The target is an OsmC family protein from Limosilactobacillus: MGDSEWAIKNQAREHTFMCDTIKSDGQETGPNPVEYLTGAVNSCVTMSAGMVIKSHQLAIKNFHLTTSATTKDLGHSQSIVTKMHLQVAMDTDLSKEEQQSFVDHVLAVSTVYQTVAKAVAMTVTIAE

The starting binder is a nanobody: EVQLVESGGGLVQAGGSLRLSCVASGITSKPVFMAWYRQPPGNERDWVATIIGSRTNYADSVKGRFTVSRDNAKNTLYLQMNSLEPEDTATYYCWDVQGKIWGQGTLVTVSS

Computed backbone of the complex, before any changes:
């Protein structure tokens, strides 16, 4: 481990990123592992949305996604992520049904989302 | 499972017209977001047209010549192709998010 007791330095090709625990004084050096998991889902879905919008020339702007995770305490110092909720916002004149169909397409082509969905109950809402 | 069956292809002279159909079967919900793609001989699949709800979008190469439409009662997607050119020769596929797989397509050959 790095200089802090729980700080972990990760490297992906030439990129580095820090993982840490949540600290009461707010001095953590990076997101925790569950936050990285939600971040990976967020990133994959957002990139997939951009590709779908471009490839189909859809009139959608300002696609924004917030992903939250729910953990369950299993006892014996064990826990698991059981649920994720994705809140989607976008600027468009598409109807809610059309927006839902667009989101369904985006999720279907999102590799990280589809992988996580095999183990985690996923819910998705489109903001008003 | 969900199946998409394309039909209506054939041999046509340049400047002619064809209407392609795509019938969706095994679906559990109304298809809202559908598209047409084409694969010219020896090439990759190219996007042709999209329909989402009542809205339509077209690749620049087919704008003004092709029209996509849908009959929701029959779960059928149509592509009306007018002013056909030899460059439109391809196998045409429809697509819907529920299918996730490509059908066999329908071959359109435009002779000069």
């Amino acid at each position: 481990m790095g200089d802090s007791e729980w700080a972990i330095k990760n490297q992906a090709r030439e990129h580095t990123f820090m993982c840490d625990t949540i600290k009461s004084d707010g001095q953590e050096t990076g997101p925790n592992p569950v936050e990285y998991l939600t971040g990976a889902v967020n990133s994959c879905v957002t990139m997939s949305a951009g590709m779908v919008i471009k490839s189909h020339q859809l009139a959608i702007k300002n696609f924004h996604l917030t992903t939250s995770a729910t953990t369950k305490d299993l006892g014996h110092s064990q826990s698991i992520v059981t649920k994720m909720h994705l809140q989607v916002a976008m600027d468009t004149d598409l109807s809610k049904e059309e927006q839902q169909s667009f989101v369904d397409h985006v999720l279907a082509v999102s590799t990280v989302y589809q992988t996580v969905a095999k183990a985690v109950a996923m819910t998705v809402t489109i903001a008003e | 499972e969900v199946q998409l069956v394309e039909s209506g292809g054939g041999l046509v002279q340049a400047g002619g017209s064809l209407r392609l159909s795509c019938v969706a079967s095994g679906i559990t919900s109304k298809p809202v977001f559908m598209a047409w793609y084409r694969q010219p001989p020896g090439n990759e699949r190219d996007w042709v047209a999209t329909i989402i709800g009542s809205r339509t979008n077209y690749a620049d190469s087919v704008k003004g010549r092709f029209t996509v439409s849908r009959d929701n009662a029959k779960n059928t997607l149509y592509l009306q192709m007018n002013s056909l050119e030899p460059e439109d020769t391809a196998t045409y596929y429809c697509w819907d998010v529920q299918g996730k797989i490509w059908g066999q397509g329908t071959l359109v050959t435009v002779s000069s």

The site comprises two helical stretches of the target, V52 to H56 and E97 to V109, and loop residues Q57, L58, A59 and L94. Numbering is sequential along each chain, not by an antibody scheme, and all changes are in the nanobody. Every structure and outcome here is computed, not measured.

## Variant 1: S29G/Q98N

Neither S29 in CDR1 nor Q98 in CDR3 keeps a lasting contact with the target. Computed binding is essentially unchanged, and the starting design stays. The replacements also lie clear of the target, which probably explains the indifference.

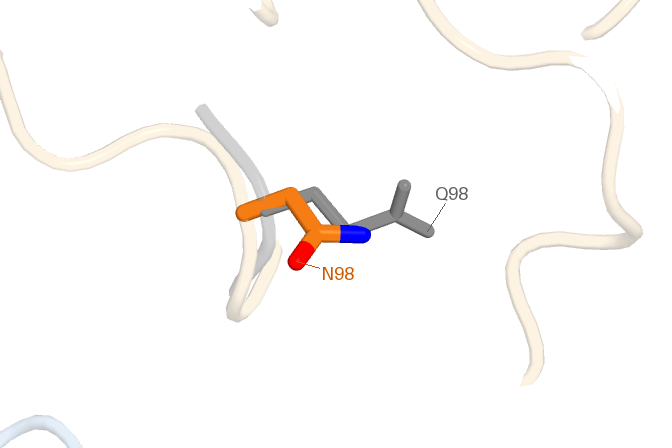
Q98N, with no target residue near enough to draw; close-ups show old side chains in gray, new ones in orange and target residues in blue. Here and below, any dashes link polar atoms that lie close in one sampled model; a bond that most other predictions lack is treated as absent in the text.

## Variant 2: T50G/K100N

T50 in CDR2 lies against target H56 and hydrogen-bonds to it, while K100 in CDR3 grazes target A108 and Q114. The variant underperforms badly in silico and cannot be placed reliably. Glycine removes the hydroxyl and the packing surface together, making it the likelier cause.

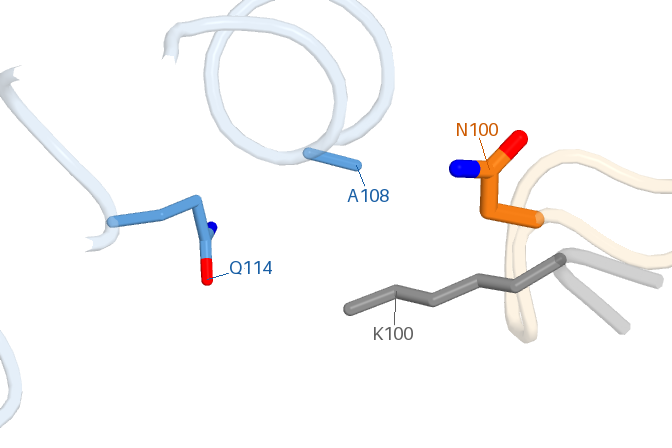
K100N near target A108 and Q114, overlaid on the earlier pose.

## Variant 3: F33Y/T50E/I52H

F33 in CDR1 nestles among target V52, H56, L58, S101, F102 and H105. T50 bonds to target H56, and I52 in CDR2 rests on target L94 and E98. Predicted binding is far weaker, with no dependable placement. All three changes add polarity around a largely nonpolar patch, and any could be responsible.

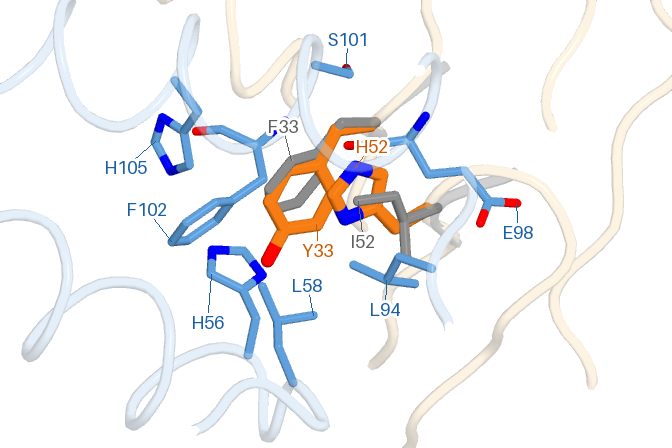
F33Y and I52H among target H56, L94, E98 and F102, overlaid on the earlier pose.

## Variant 4: T50V/G53S

T50 is a hydrogen-bond partner of target H56, and G53 in CDR2 brushes target E98. Computed binding goes down, and the pose is uncertain. Valine keeps threonine's shape without its hydroxyl, suggesting that the bond matters, although serine may also crowd the CDR2 turn.

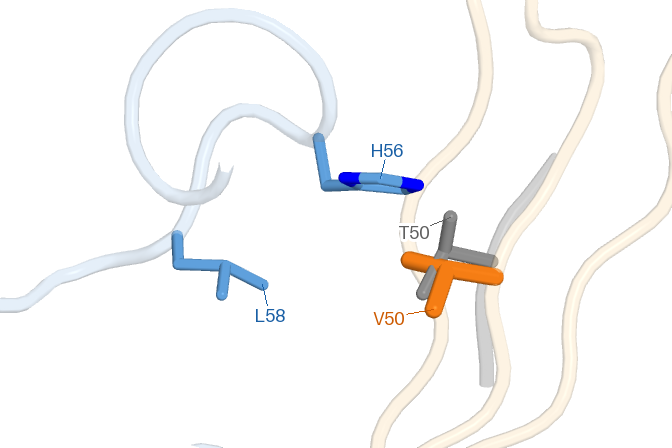
T50V beside target H56 and L58.

## Variant 5: V32L/F33S

V32 in CDR1 leans on target E97, E98 and S101, next to F33 in its hollow. Predicted binding is much weaker, and no convincing complex forms. Serine is probably too small and polar to replace the ring; leucine's own effect cannot be separated.

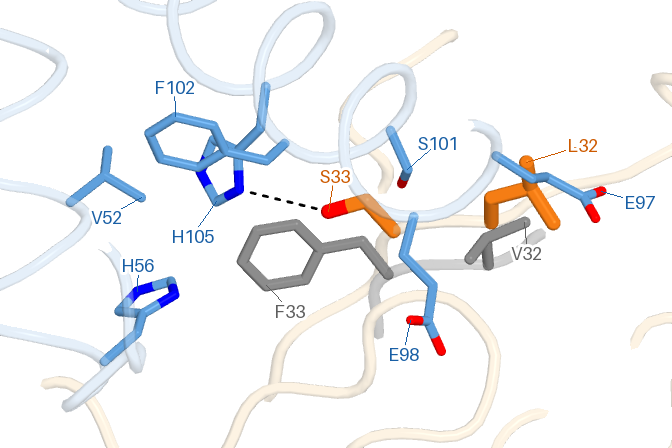
V32L and F33S facing target H56, E97, S101 and F102.

## Variant 6: F33G/T50N/Y58D

F33 and T50 both contact target H56, while Y58 in CDR2 only skims target Q57. Computed binding drops steeply, leaving the arrangement unresolved. Glycine would empty the hollow just as asparagine alters the neighboring hydrogen-bond geometry.

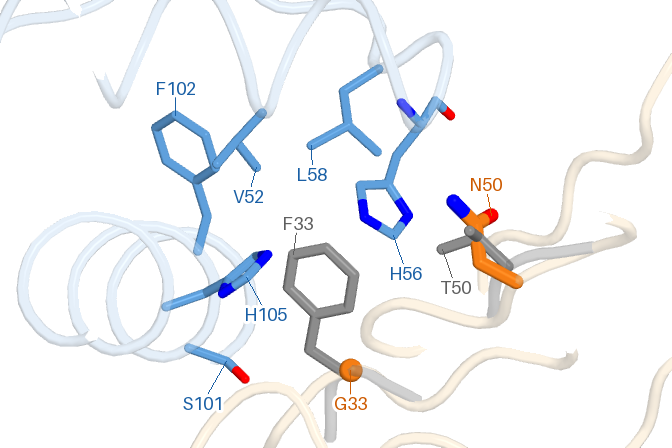
F33G and T50N near target H56, L58 and F102, overlaid on the earlier pose.

## Variant 7: F33L/G53S

F33 reaches the target's H56, F102 and H105 rings, and G53 sits at the edge of target E98. This variant underperforms by a wide margin in silico, without a trustworthy pose. It fares worse than variant 4, which shares G53S, hinting that nonpolar character alone cannot replace a flat aromatic ring.

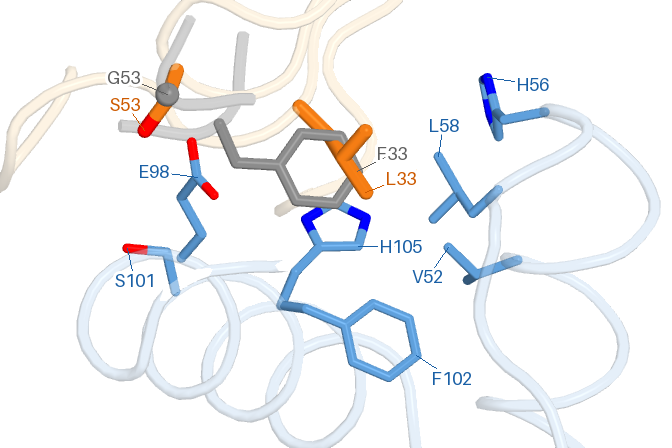
F33L and G53S with target H56, E98, F102 and H105.

## Variant 8: K30E/A35T/N57I

In CDR1, K30 forms a salt bridge with target E97 and A35 grazes target H56; N57 in CDR2 lies against target Q57. Predicted binding is weaker. E30 loses contact, T35 and I57 touch the target only lightly, and the bond from T50 to target H56 disappears. That loss may contribute, as may placing an acid near target E97.

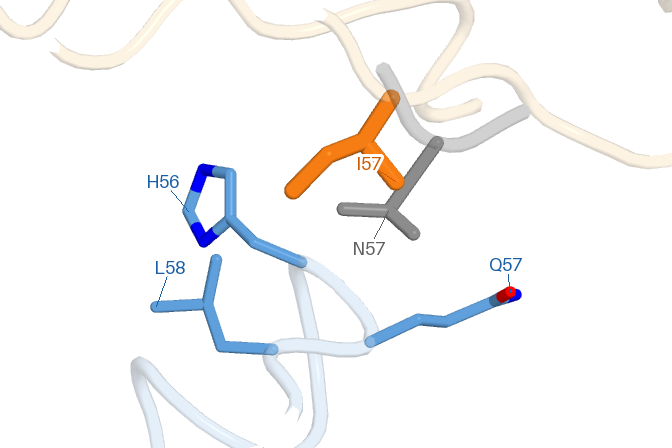
N57I beside target H56, Q57 and L58.

## Variant 9: V32H/W95L/K100T

V32 contacts target E97, E98 and S101. In CDR3, W95 rests on target H105 and K100 brushes target A108 and Q114. Computed binding holds about level, so the starting design remains. L95 loses contact, H32 and T100 make only glancing ones, and I52 gains contact with target F102. These three positions seem tolerant, unless gains and losses cancel.

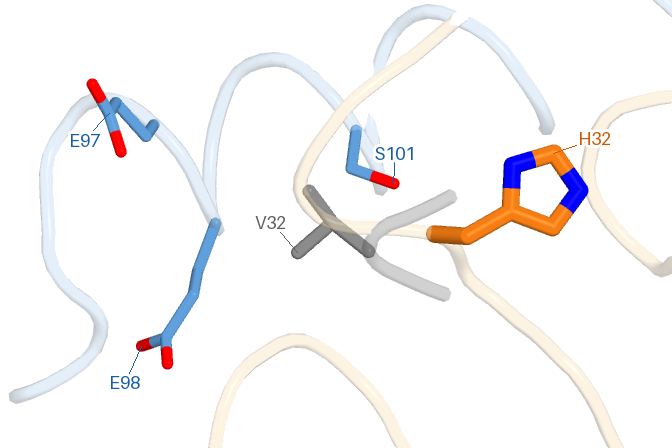
V32H near target E97, E98 and S101.

## Variant 10: S54T/R55L/V97I

In CDR2, the S54 backbone hydrogen-bonds to target E98. R55 forms salt bridges with target D93 and E98, bonds to the D93 backbone and lies along target L94. V97 in CDR3 contacts target H105. The variant underperforms in silico, and its placement is doubtful. Leucine can make none of arginine's polar links, a plausible cause, though the other changes add bulk.

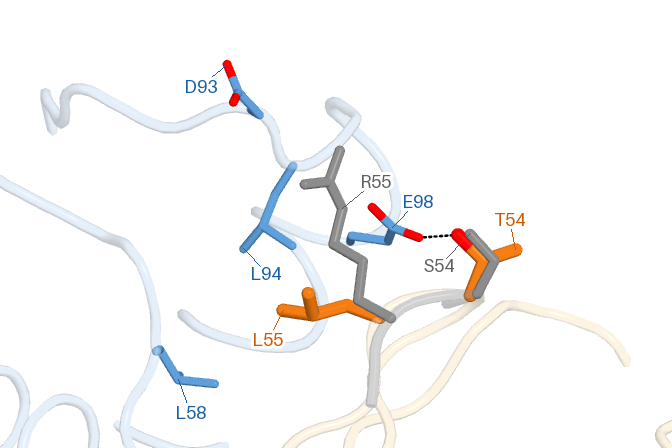
S54T and R55L near target D93, L94 and E98.

## Variant 11: F33S/S54N/R55Y

F33 fills the hollow by target F102, S54 bonds to target E98, and R55 pairs with target D93 and E98. Computed binding falls sharply, with no settled pose. As in variant 5, losing the ring could suffice, so little is learned about the CDR2 changes.

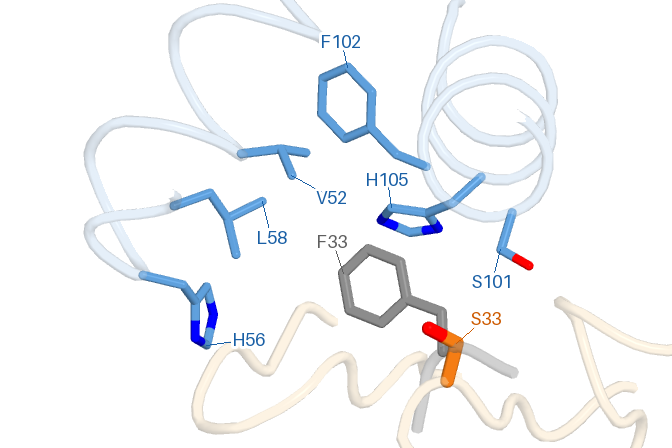
F33S among target H56, L58, F102 and H105.

## Variant 12: F33Q/I52L

F33 sits between the target's two helical stretches, and I52 contacts target L94 and E98. Predicted binding is far weaker, and the complex is poorly defined. Flexible, polar glutamine is the likelier cause, since I52L merely rearranges a nonpolar side chain.

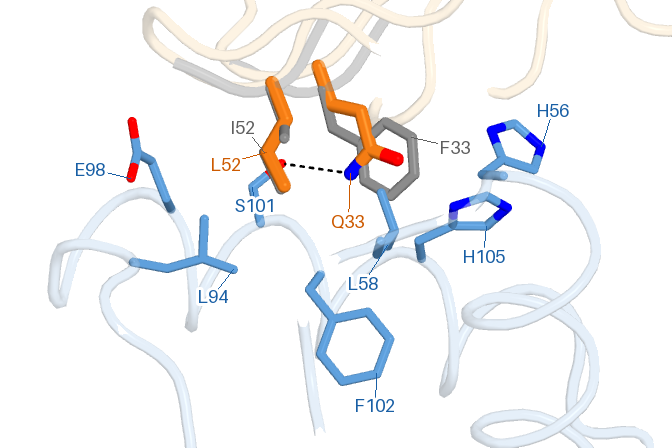
F33Q and I52L with target H56, L94, E98 and F102.

## Variant 13: I52L/Q98N

I52 lies on target L94 and E98, while Q98 has no regular partner. The variant outperforms the starting design in silico and becomes the best design so far, carrying both changes forward.

L52 keeps the old contacts and adds target L58, while N98 makes none. CDR1 also rearranges: P31 meets target E97 and E98 and bonds through its backbone to target S101, as V32 leaves those acids and the K30 salt bridge opens. Since Q98N accompanied no gain in variant 1, leucine's reach into the nonpolar patch is the likelier benefit. This also points to F33Q as the trouble in variant 12.

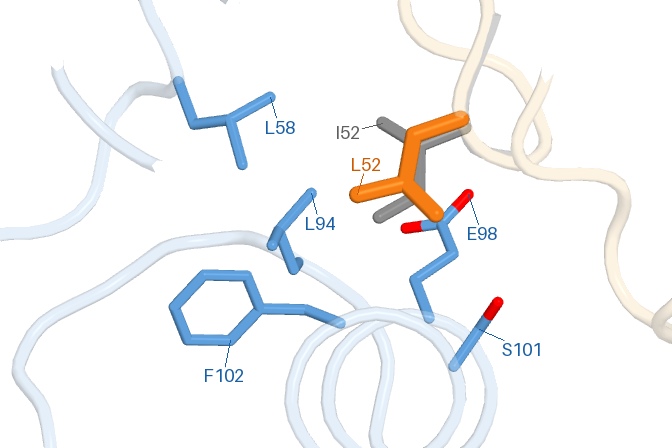
I52L among target L58, L94, E98 and F102.

## Variant 14: S29G/R55Y/N57S

S29 now grazes target S101, and R55 still pairs with target D93 and E98. N57 lies against target Q57 and bonds to the backbone of target H56. Computed binding goes up, and all three changes join the best design so far.

Y55 gives up the salt bridges, but covers target L58, A59 and L94 and hydrogen-bonds to the backbone of target Q57 and A59. S57 preserves asparagine's contacts, and G29 has none. Tyrosine probably drives the gain by combining a broad nonpolar face with a polar tip, which leucine lacked in variant 10.

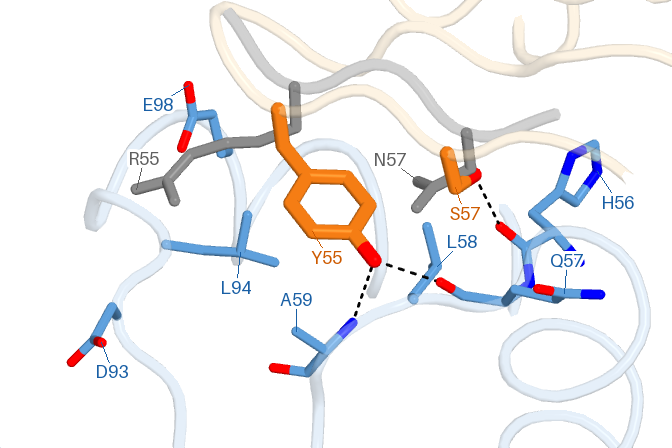
R55Y and N57S with target H56, Q57, L58, A59 and L94.

## Variant 15: L52V/Y55N/N98K

L52 contacts target L94 and E98, Y55 spans the target's Q57 to A59 loop, and N98 now hydrogen-bonds to target S101. The variant greatly underperforms the best design so far in silico. V52 retains only target E98. N55 touches target L94 and bonds to target E98 but loses the loop, and K98 loses contact. Shorter side chains at 52 and 55 probably leave the target's leucines less covered.

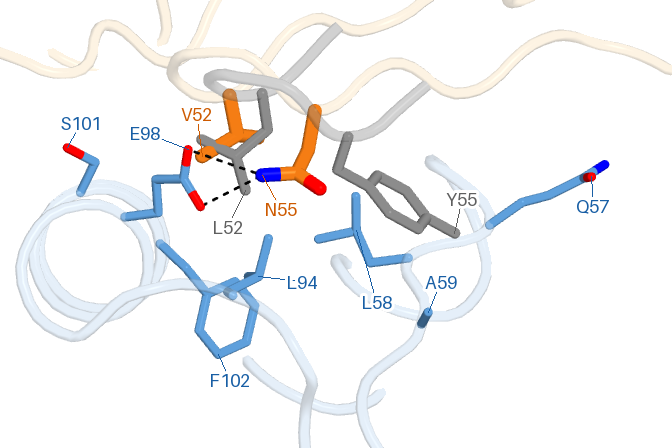
L52V and Y55N near target L58, A59, L94 and E98.

## Variant 16: F33V/N98S

F33 contacts target V52, H56, F102 and H105, and N98 bonds to target S101. Predicted binding is much weaker, and no reliable arrangement emerges. Valine likely underfills the hollow, and serine may be too short to keep the bond.

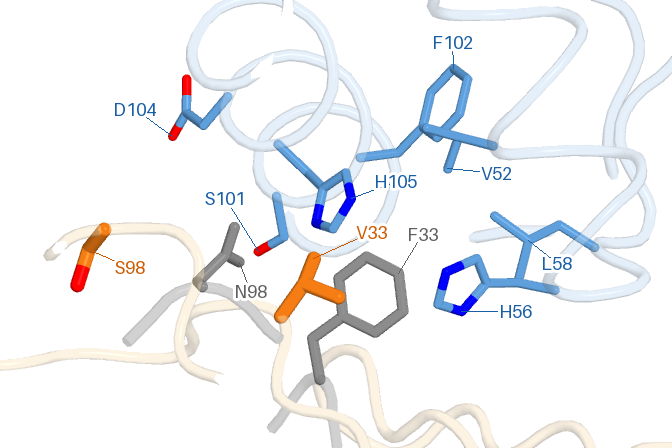
F33V and N98S with target H56, S101, F102 and H105.

## Variant 17: V32I/G99R

At this stage neither V32 nor G99 in CDR3 holds a contact with the target. Predicted binding is stronger, and both changes are kept. I32 reaches target E97 and S101 as P31 withdraws from target E97 and E98. R99 finds no partner, but neighboring K100 gains a hydrogen bond to target H105. The gain could come from isoleucine's extra carbon, from arginine reshaping CDR3, or both.

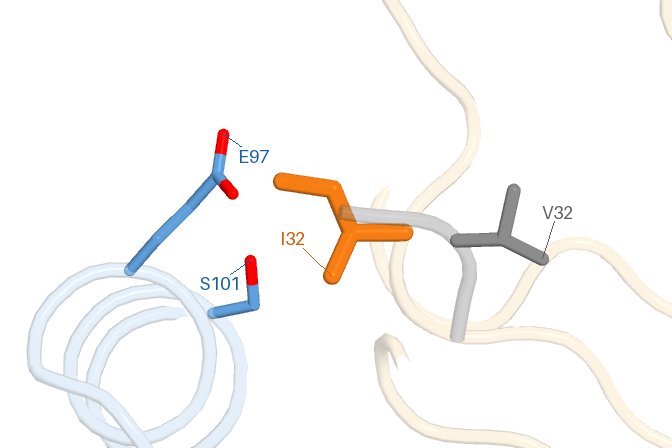
V32I beside target E97 and S101.

## The final design

Variant 17 is the best overall, carrying S29G/V32I/I52L/R55Y/N57S/Q98N/G99R: EVQLVESGGGLVQAGGSLRLSCVASGITGKPIFMAWYRQPPGNERDWVATILGSYTSYADSVKGRFTVSRDNAKNTLYLQMNSLEPEDTATYYCWDVNRKIWGQGTLVTVSS

It far outperforms the starting design in silico, and its interface is predicted with confidence.

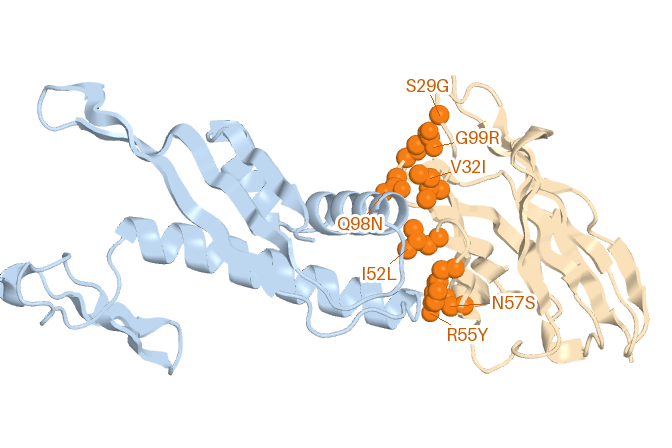
The final complex, with the target pale blue, the binder pale orange and changed side chains as orange spheres.

## What this target wants from a binder

The predictions favor phenylalanine at binder position 33, set among target H56, S101, F102 and H105. They also favor threonine at 50, hydrogen-bonded to target H56, with framework W47 alongside. Every variant altering 33 or 50 underperforms in silico, though always with other changes present.

Over target L58 and L94, the preferred pair is leucine at 52 and tyrosine at 55, whose hydroxyl can reach the target's loop backbone. Small polar side chains suit 54 and 57, where serines bond to target E98 and the backbone of target H56. Along the target's helix, binder K30 pairs with E97, I32 rests on E97 and S101, N98 bonds to the S101 backbone, and V97 and K100 engage H105. The individual worth of these outer contacts is less certain.

The predictions argue against replacing F33, even with tyrosine or leucine, removing the hydroxyl at 50, or shortening 52 and 55 together. More tentatively, they disfavor serine at 53 and an acid at 30.